# Side-chain replacements in a minibinder against microplusin

The target was microplusin, from hard ticks (Ixodidae): MKTFSCFLLVAFLCIDWAQSTELPRTCKLDDNARKVLIACVKETSGNEMMTKINAIGKTLNCGEDMECGIKKACTEFQGSLEKVGKGILQEEDVPKVRQIFNACLDKH

The starting design was a 78-residue minibinder: SEELKREVARLRQRVRELRQQLVLMIQAGAPGPREKIEVLIEVNDKLDEVKELEAQGQYRAAISVLKQAIALLEQAIQ

Co-folded model of the target and the binder:
Amino acid sequence: MKTFSCFLLVAFLCIDWAQSTELPRTCKLDDNARKVLIACVKETSGNEMMTKINAIGKTLNCGEDMECGIKKACTEFQGSLEKVGKGILQEEDVPKVRQIFNACLDKH
Amino acid sequence: SEELKREVARLRQRVRELRQQLVLMIQAGAPGPREKIEVLIEVNDKLDEVKELEAQGQYRAAISVLKQAIALLEQAIQ
Repeated sequence: MKTFSCFLLVAFLCIDWAQSTELPRTCKLDDNARKVLIACVKETSGNEMMTKINAIGKTLNCGEDMECGIKKACTEFQGSLEKVGKGILQEEDVPKVRQIFNACLDKH
Repeated sequence: SEELKREVARLRQRVRELRQQLVLMIQAGAPGPREKIEVLIEVNDKLDEVKELEAQGQYRAAISVLKQAIALLEQAIQ
């Protein structure tokens, strides 16, 4: 085995470690970007998906206020709304919520 | 082994039931909601670990992680 393979393994571990310690993209947004994200998520999500996203906010004692939910997830749990909500969402819904938020984040 | 796969499935279902119970308790105003949410997050990380262990064929290890998740949930529900 070449030393190159050893470097790749170390780089892989560093990427995993760095990814696990960084704040989510939603936590790095300023107030305007967050409002744009929230509007995009509401516009992109159908009623059924919005009910599921709002269930996360209700568990955080934010009701249907997504800004409250995002801020609490970031400040109290160091996580995205989707990550905090994984225990609430059905397993098949987790990737759908993630996809919606990522698509809206990628726009801005 | 088919027996170990069935045990994994049973324990996954038990975790699902306890997660739902804990969520309902938080929504009903049970004390310590932050600590309970932290348990839900940790349990989800453990479920991701179980998925990886199952993919590697390590069913006994997956069962051990699932039992740890159940213990956390039961403790948070008390």

The site was a largely helical surface of the target, where Thr59, Phe77, Val84 and Ile88 offered nonpolar contact beside the charged Lys86 and Glu91. The binder met it with its first two helices. All structures and effects on binding here are a model's predictions, presumably reasonable but never measured. Each variant was compared with the template, the best design up to that point.

## Arginine 19 to alanine, asparagine 44 to isoleucine

Replacing binder arginine 19 with alanine and asparagine 44 with isoleucine gave a far poorer predicted binder. Both original side chains had hydrogen-bonded to the backbone of target Lys86, which neither new one could do. The variant had no reliable placement, and the blame could not be divided.

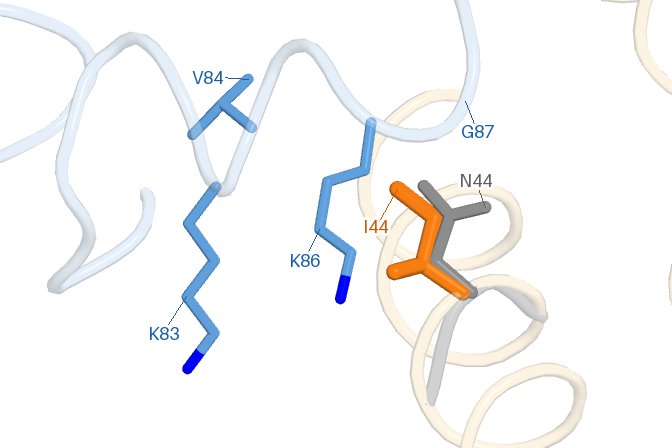
Asparagine 44 to isoleucine, laid onto the earlier pose near Lys83, Val84, Lys86 and Gly87, with the old side chain gray, the new one orange and target residues blue. Throughout, dashed lines are the polar contacts of just the one model drawn; a bond that most other predictions lack is treated as absent in the text.

## Arginine 19 to methionine

With arginine 19 changed to methionine alone, the design was predicted to bind more weakly. Its position on the target became uncertain. Methionine is long but has no charge or donor group, suggesting that length was not enough opposite the target's Lys86 backbone.

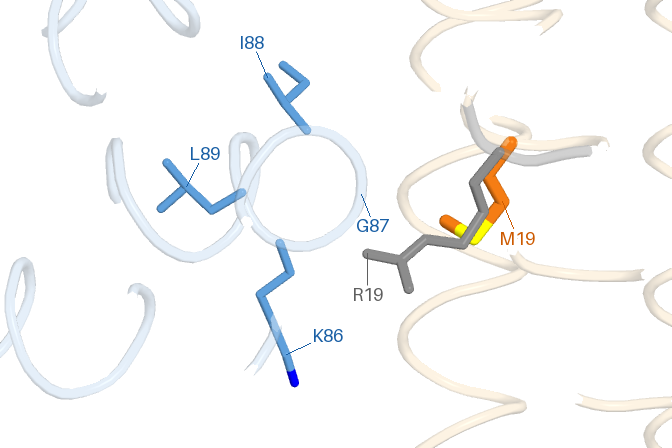
Arginine 19 to methionine, beside target Lys86, Gly87, Ile88 and Leu89.

## Aspartate 48 to phenylalanine

Aspartate 48 to phenylalanine left predicted binding about the same, and was not kept. The salt bridge to target Lys86 disappeared and the ring found no lasting partner, so that bridge seemed dispensable.

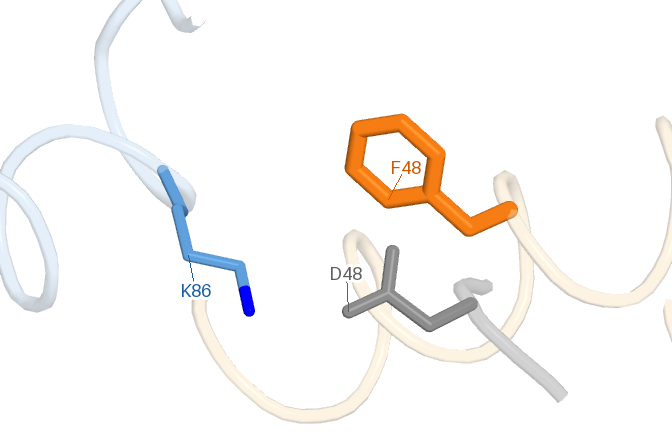
Aspartate 48 to phenylalanine, beside target Lys86.

## Glutamine 27 to glutamate, arginine 34 to glutamine

Glutamine 27 to glutamate with arginine 34 to glutamine made a poorer predicted binder. Gln27 had hydrogen-bonded to target Thr59, while Arg34 had bonded to the Glu76 backbone and lain against Phe77. Losing a donor at 27 or reach and charge at 34 could explain why the model no longer settled on a pose.

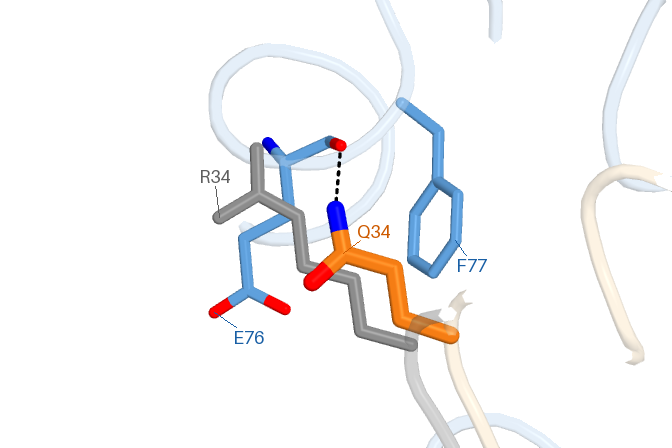
Arginine 34 to glutamine, beside target Glu76 and Phe77.

## Isoleucine 26 to histidine, isoleucine 41 to methionine

The variant carrying isoleucine 26 to histidine and isoleucine 41 to methionine was predicted to bind much more weakly. Ile26 had rested on target Thr59, and Ile41 on Phe77 and Val84. Either the polar ring or the more flexible chain may have spoiled this packing, but no trustworthy complex emerged to show which.

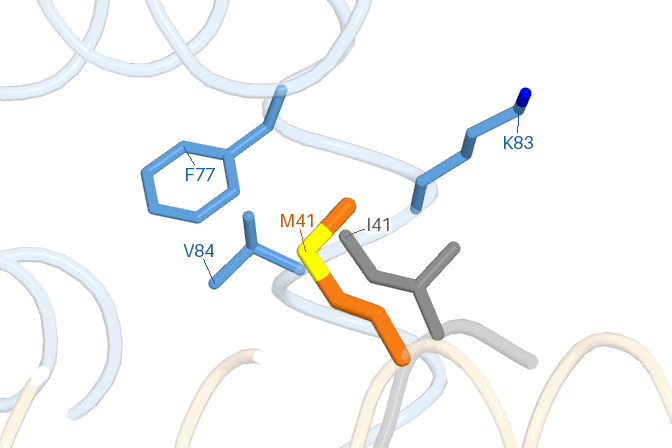
Isoleucine 41 to methionine, beside target Phe77, Lys83 and Val84.

## Arginine 19 to glutamate

Arginine 19 to glutamate gave a poorer predicted binder, with an unresolved pose. A carboxylate cannot donate a hydrogen bond to the backbone oxygen of target Lys86, and would probably be repelled by it.

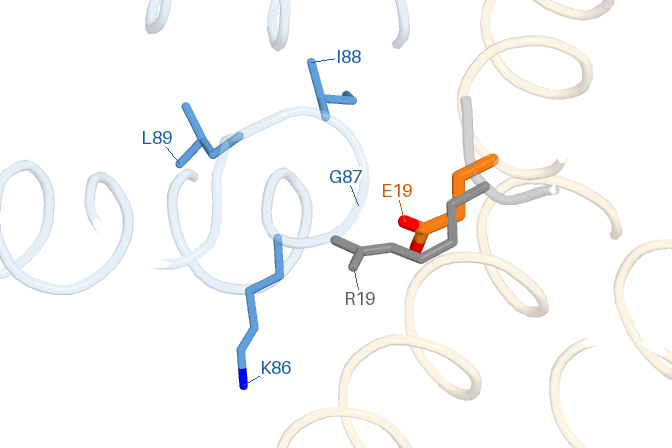
Arginine 19 to glutamate, beside target Lys86, Gly87, Ile88 and Leu89.

## Valine 23 to phenylalanine

When valine 23, in the first helix, became phenylalanine, the design was predicted to bind far more weakly. Valine had sat against target Ile88. The variant could not be placed with confidence, plausibly because the ring was too large for that space.

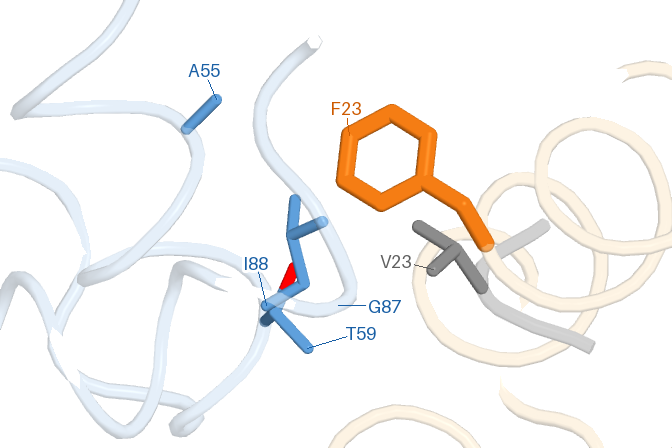
Valine 23 to phenylalanine, beside target Ala55, Thr59, Gly87 and Ile88.

## Isoleucine 41 to aspartate

Isoleucine 41 to aspartate produced a much poorer predicted binder. No dependable pose remained. Burying a charge against target Phe77 and Val84, in place of a branched hydrocarbon, was the likely cost.

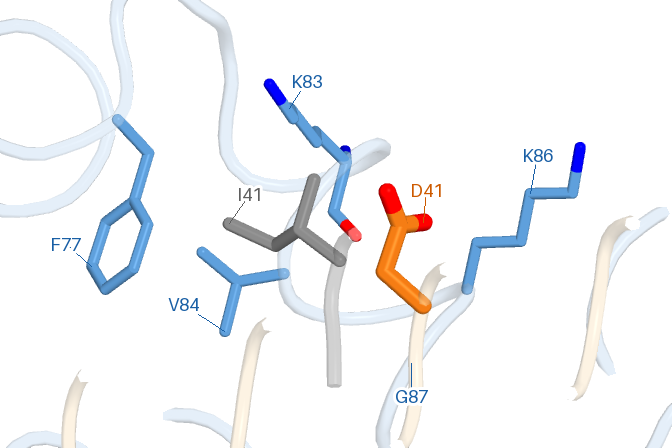
Isoleucine 41 to aspartate, beside target Phe77, Lys83, Val84, Lys86 and Gly87.

## Leucine 53 to histidine

With leucine 53 replaced by histidine, the design was predicted to bind more tightly and became the template. Neither side chain at this second-helix position made lasting contact with the target. Elsewhere, binder Gln27 now leaned on target Lys58 and Thr59, and Ile41 on Lys83. The contacts did not explain how the replacement brought this about.

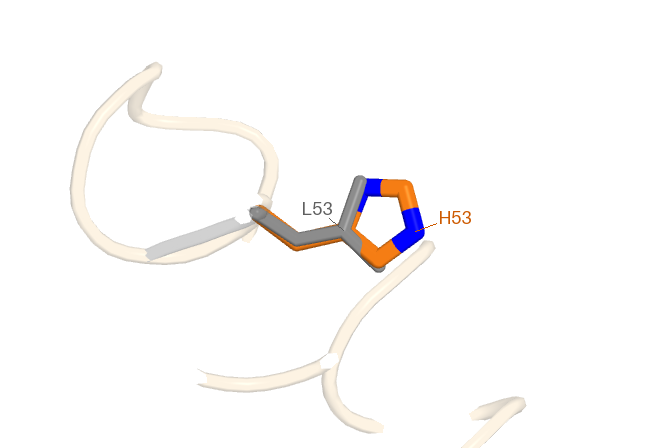
Leucine 53 to histidine, with the old binder laid onto the new pose and no target residue near enough to draw.

## Arginine 19 to glutamate, leucine 40 to phenylalanine

Combining arginine 19 to glutamate with leucine 40 to phenylalanine made a far poorer predicted binder. In this template, Arg19 had bonded to the backbones of target Lys86, Gly87 and Leu89, and Leu40 had lain against Gly87. The pose became uncertain. Glutamate had already been unfavorable alone, and the ring may have added crowding.

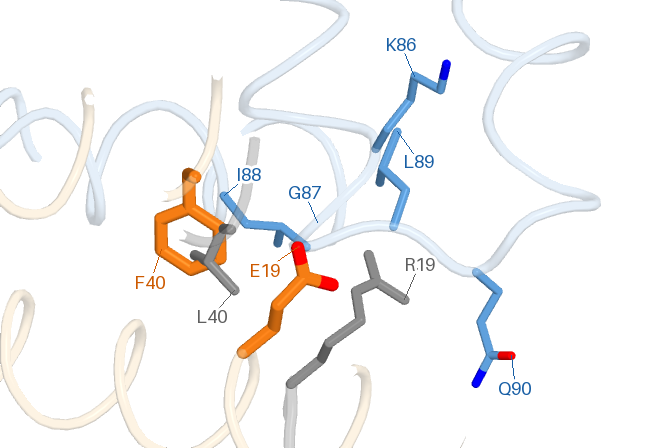
Arginine 19 to glutamate and leucine 40 to phenylalanine, beside target Lys86 through Gln90.

## Asparagine 44 to glycine

Asparagine 44 to glycine was predicted to bind much more tightly, and was carried forward. Asparagine had pressed against target Lys86, whereas glycine only grazed Lys86 and Gly87. Binder Arg12 regained a salt bridge it had made to Glu91 at the start, Asp45 formed one with Lys86, and Arg16 met Gln90, although Ile41 left Lys83. Glycine usually destabilizes a helix, but here removing the side chain may have let the neighbors settle against the target.

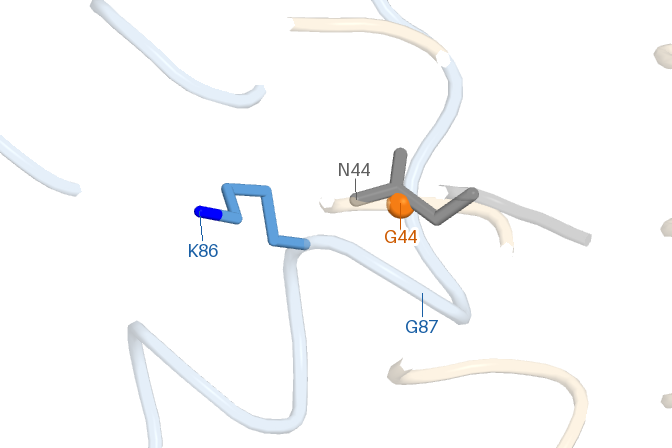
Asparagine 44 to glycine, beside target Lys86 and Gly87.

## Arginine 19 to lysine, lysine 51 to arginine

Arginine 19 to lysine together with lysine 51 to arginine gave a better predicted binder, which became the template. Lys19 kept the backbone bonds to target Lys86, Gly87 and Leu89, and Arg51 kept the salt bridge to Glu91. Binder Arg16 gained a backbone hydrogen bond with Gln90 and Ile41 returned to Lys83, while Glu38 left Phe77. Both replacements preserved charge, so the gain may have come from a finer fit, though neither could be credited alone.

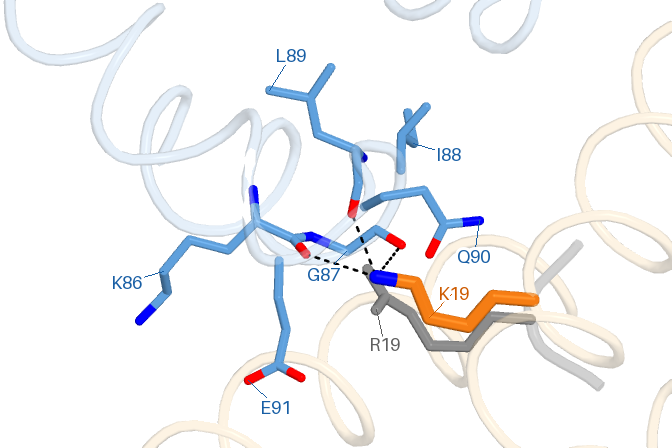
Arginine 19 to lysine, beside target Lys86 through Glu91.

## Glutamate 38 to tryptophan, arginine 51 to phenylalanine

Changing glutamate 38 to tryptophan and arginine 51 to phenylalanine yielded a design predicted to bind far more weakly. Glu38 had no persistent partner, but Arg51 had paired with target Glu91. Loss of that charge, the bulk of tryptophan, or both may have left the binder without a well-defined position.

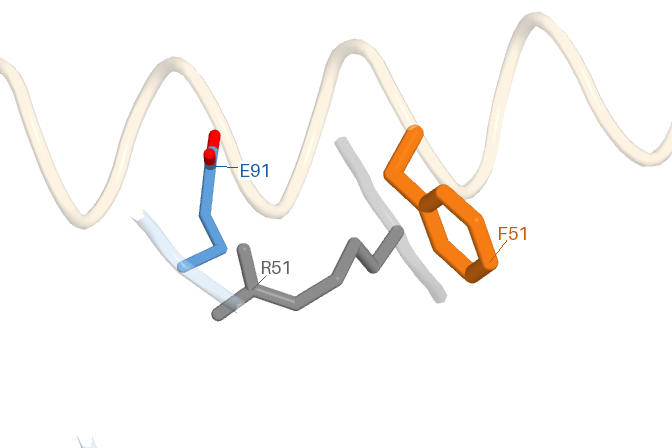
Arginine 51 to phenylalanine, beside target Glu91.

## Leucine 47 to methionine

Leucine 47 to methionine made little difference to predicted binding, and the template stood. Methionine only brushed target Glu91, where leucine had packed, but binder Arg51 now lay against that residue, perhaps compensating.

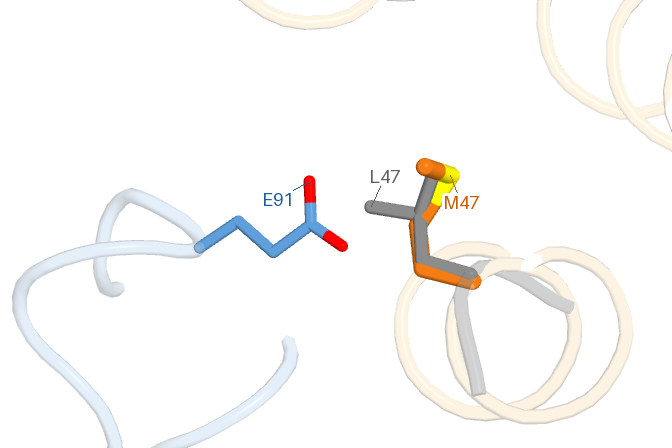
Leucine 47 to methionine, beside target Glu91.

## Lysine 19 to aspartate, glutamine 27 to serine

Lysine 19 to aspartate with glutamine 27 to serine was a much poorer predicted binder. Asp19 lost the backbone hydrogen bonds and scarcely reached target Gly87 and Ile88, while Ser27 let go of Lys58 and Thr59. Binder Ile41 and Asp45 also parted from Lys83, though Glu38 returned to Phe77. The result fitted a need for a positive donor at 19, but the shorter side chain at 27 may have contributed.

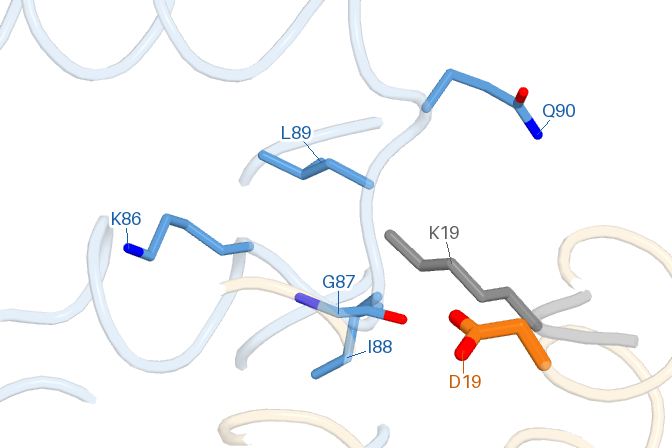
Lysine 19 to aspartate, beside target Lys86 through Gln90.

## Valine 23 to threonine

Predicted binding was essentially unchanged by valine 23 to threonine, which was not adopted. The contact shifted from target Ile88 to Thr59. Threonine is close to valine in shape, so, taken with the phenylalanine variant, size seemed to matter more here than polarity.

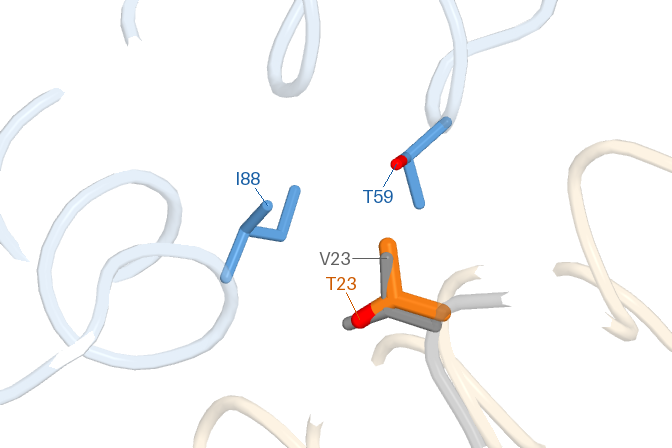
Valine 23 to threonine, beside target Thr59 and Ile88.

## The final design and what the target wants

The best design carried Lys19, Gly44, Arg51 and His53, and was predicted to bind far more tightly than the start, with a confidently modelled interface: SEELKREVARLRQRVRELKQQLVLMIQAGAPGPREKIEVLIEVGDKLDEVREHEAQGQYRAAISVLKQAIALLEQAIQ

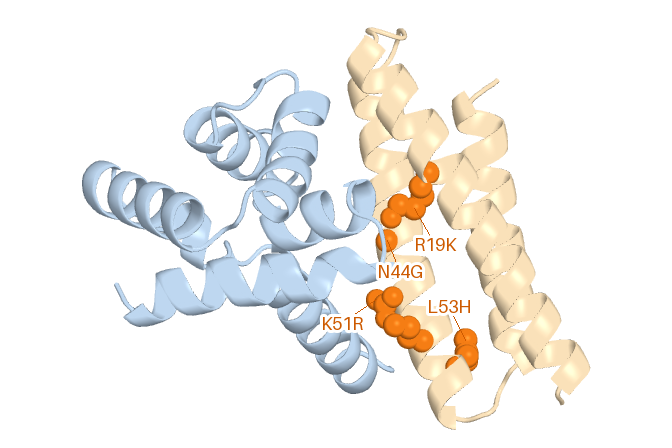
The final complex, with the target pale blue, the binder pale orange and the side chains that differ from the start as orange spheres.

The predictions favored a long, positive donor, lysine or arginine, at binder position 19, facing the backbone of target Lys86, Gly87 and Leu89. They also favored isoleucine at 41 against Phe77 and Val84, a small branched residue at 23, and glycine at 44, which gave the largest step. Histidine at 53 helped for no evident reason.

Around these, binder Ile26, Gln27 and Ile37 met target Thr59, Arg34 held Glu76 and Phe77, and Leu40 covered Gly87. Binder Arg12, Arg16 and Arg51 paired with target Glu91 and Glu92, and Asp45 with Lys83 and Lys86. None of these was replaced alone, so their individual worth remained uncertain. Positions 47 and 48 tolerated the replacements tried.

The predictions argued against methionine or an acid at 19, an acid at 41, and a bulky ring at 23.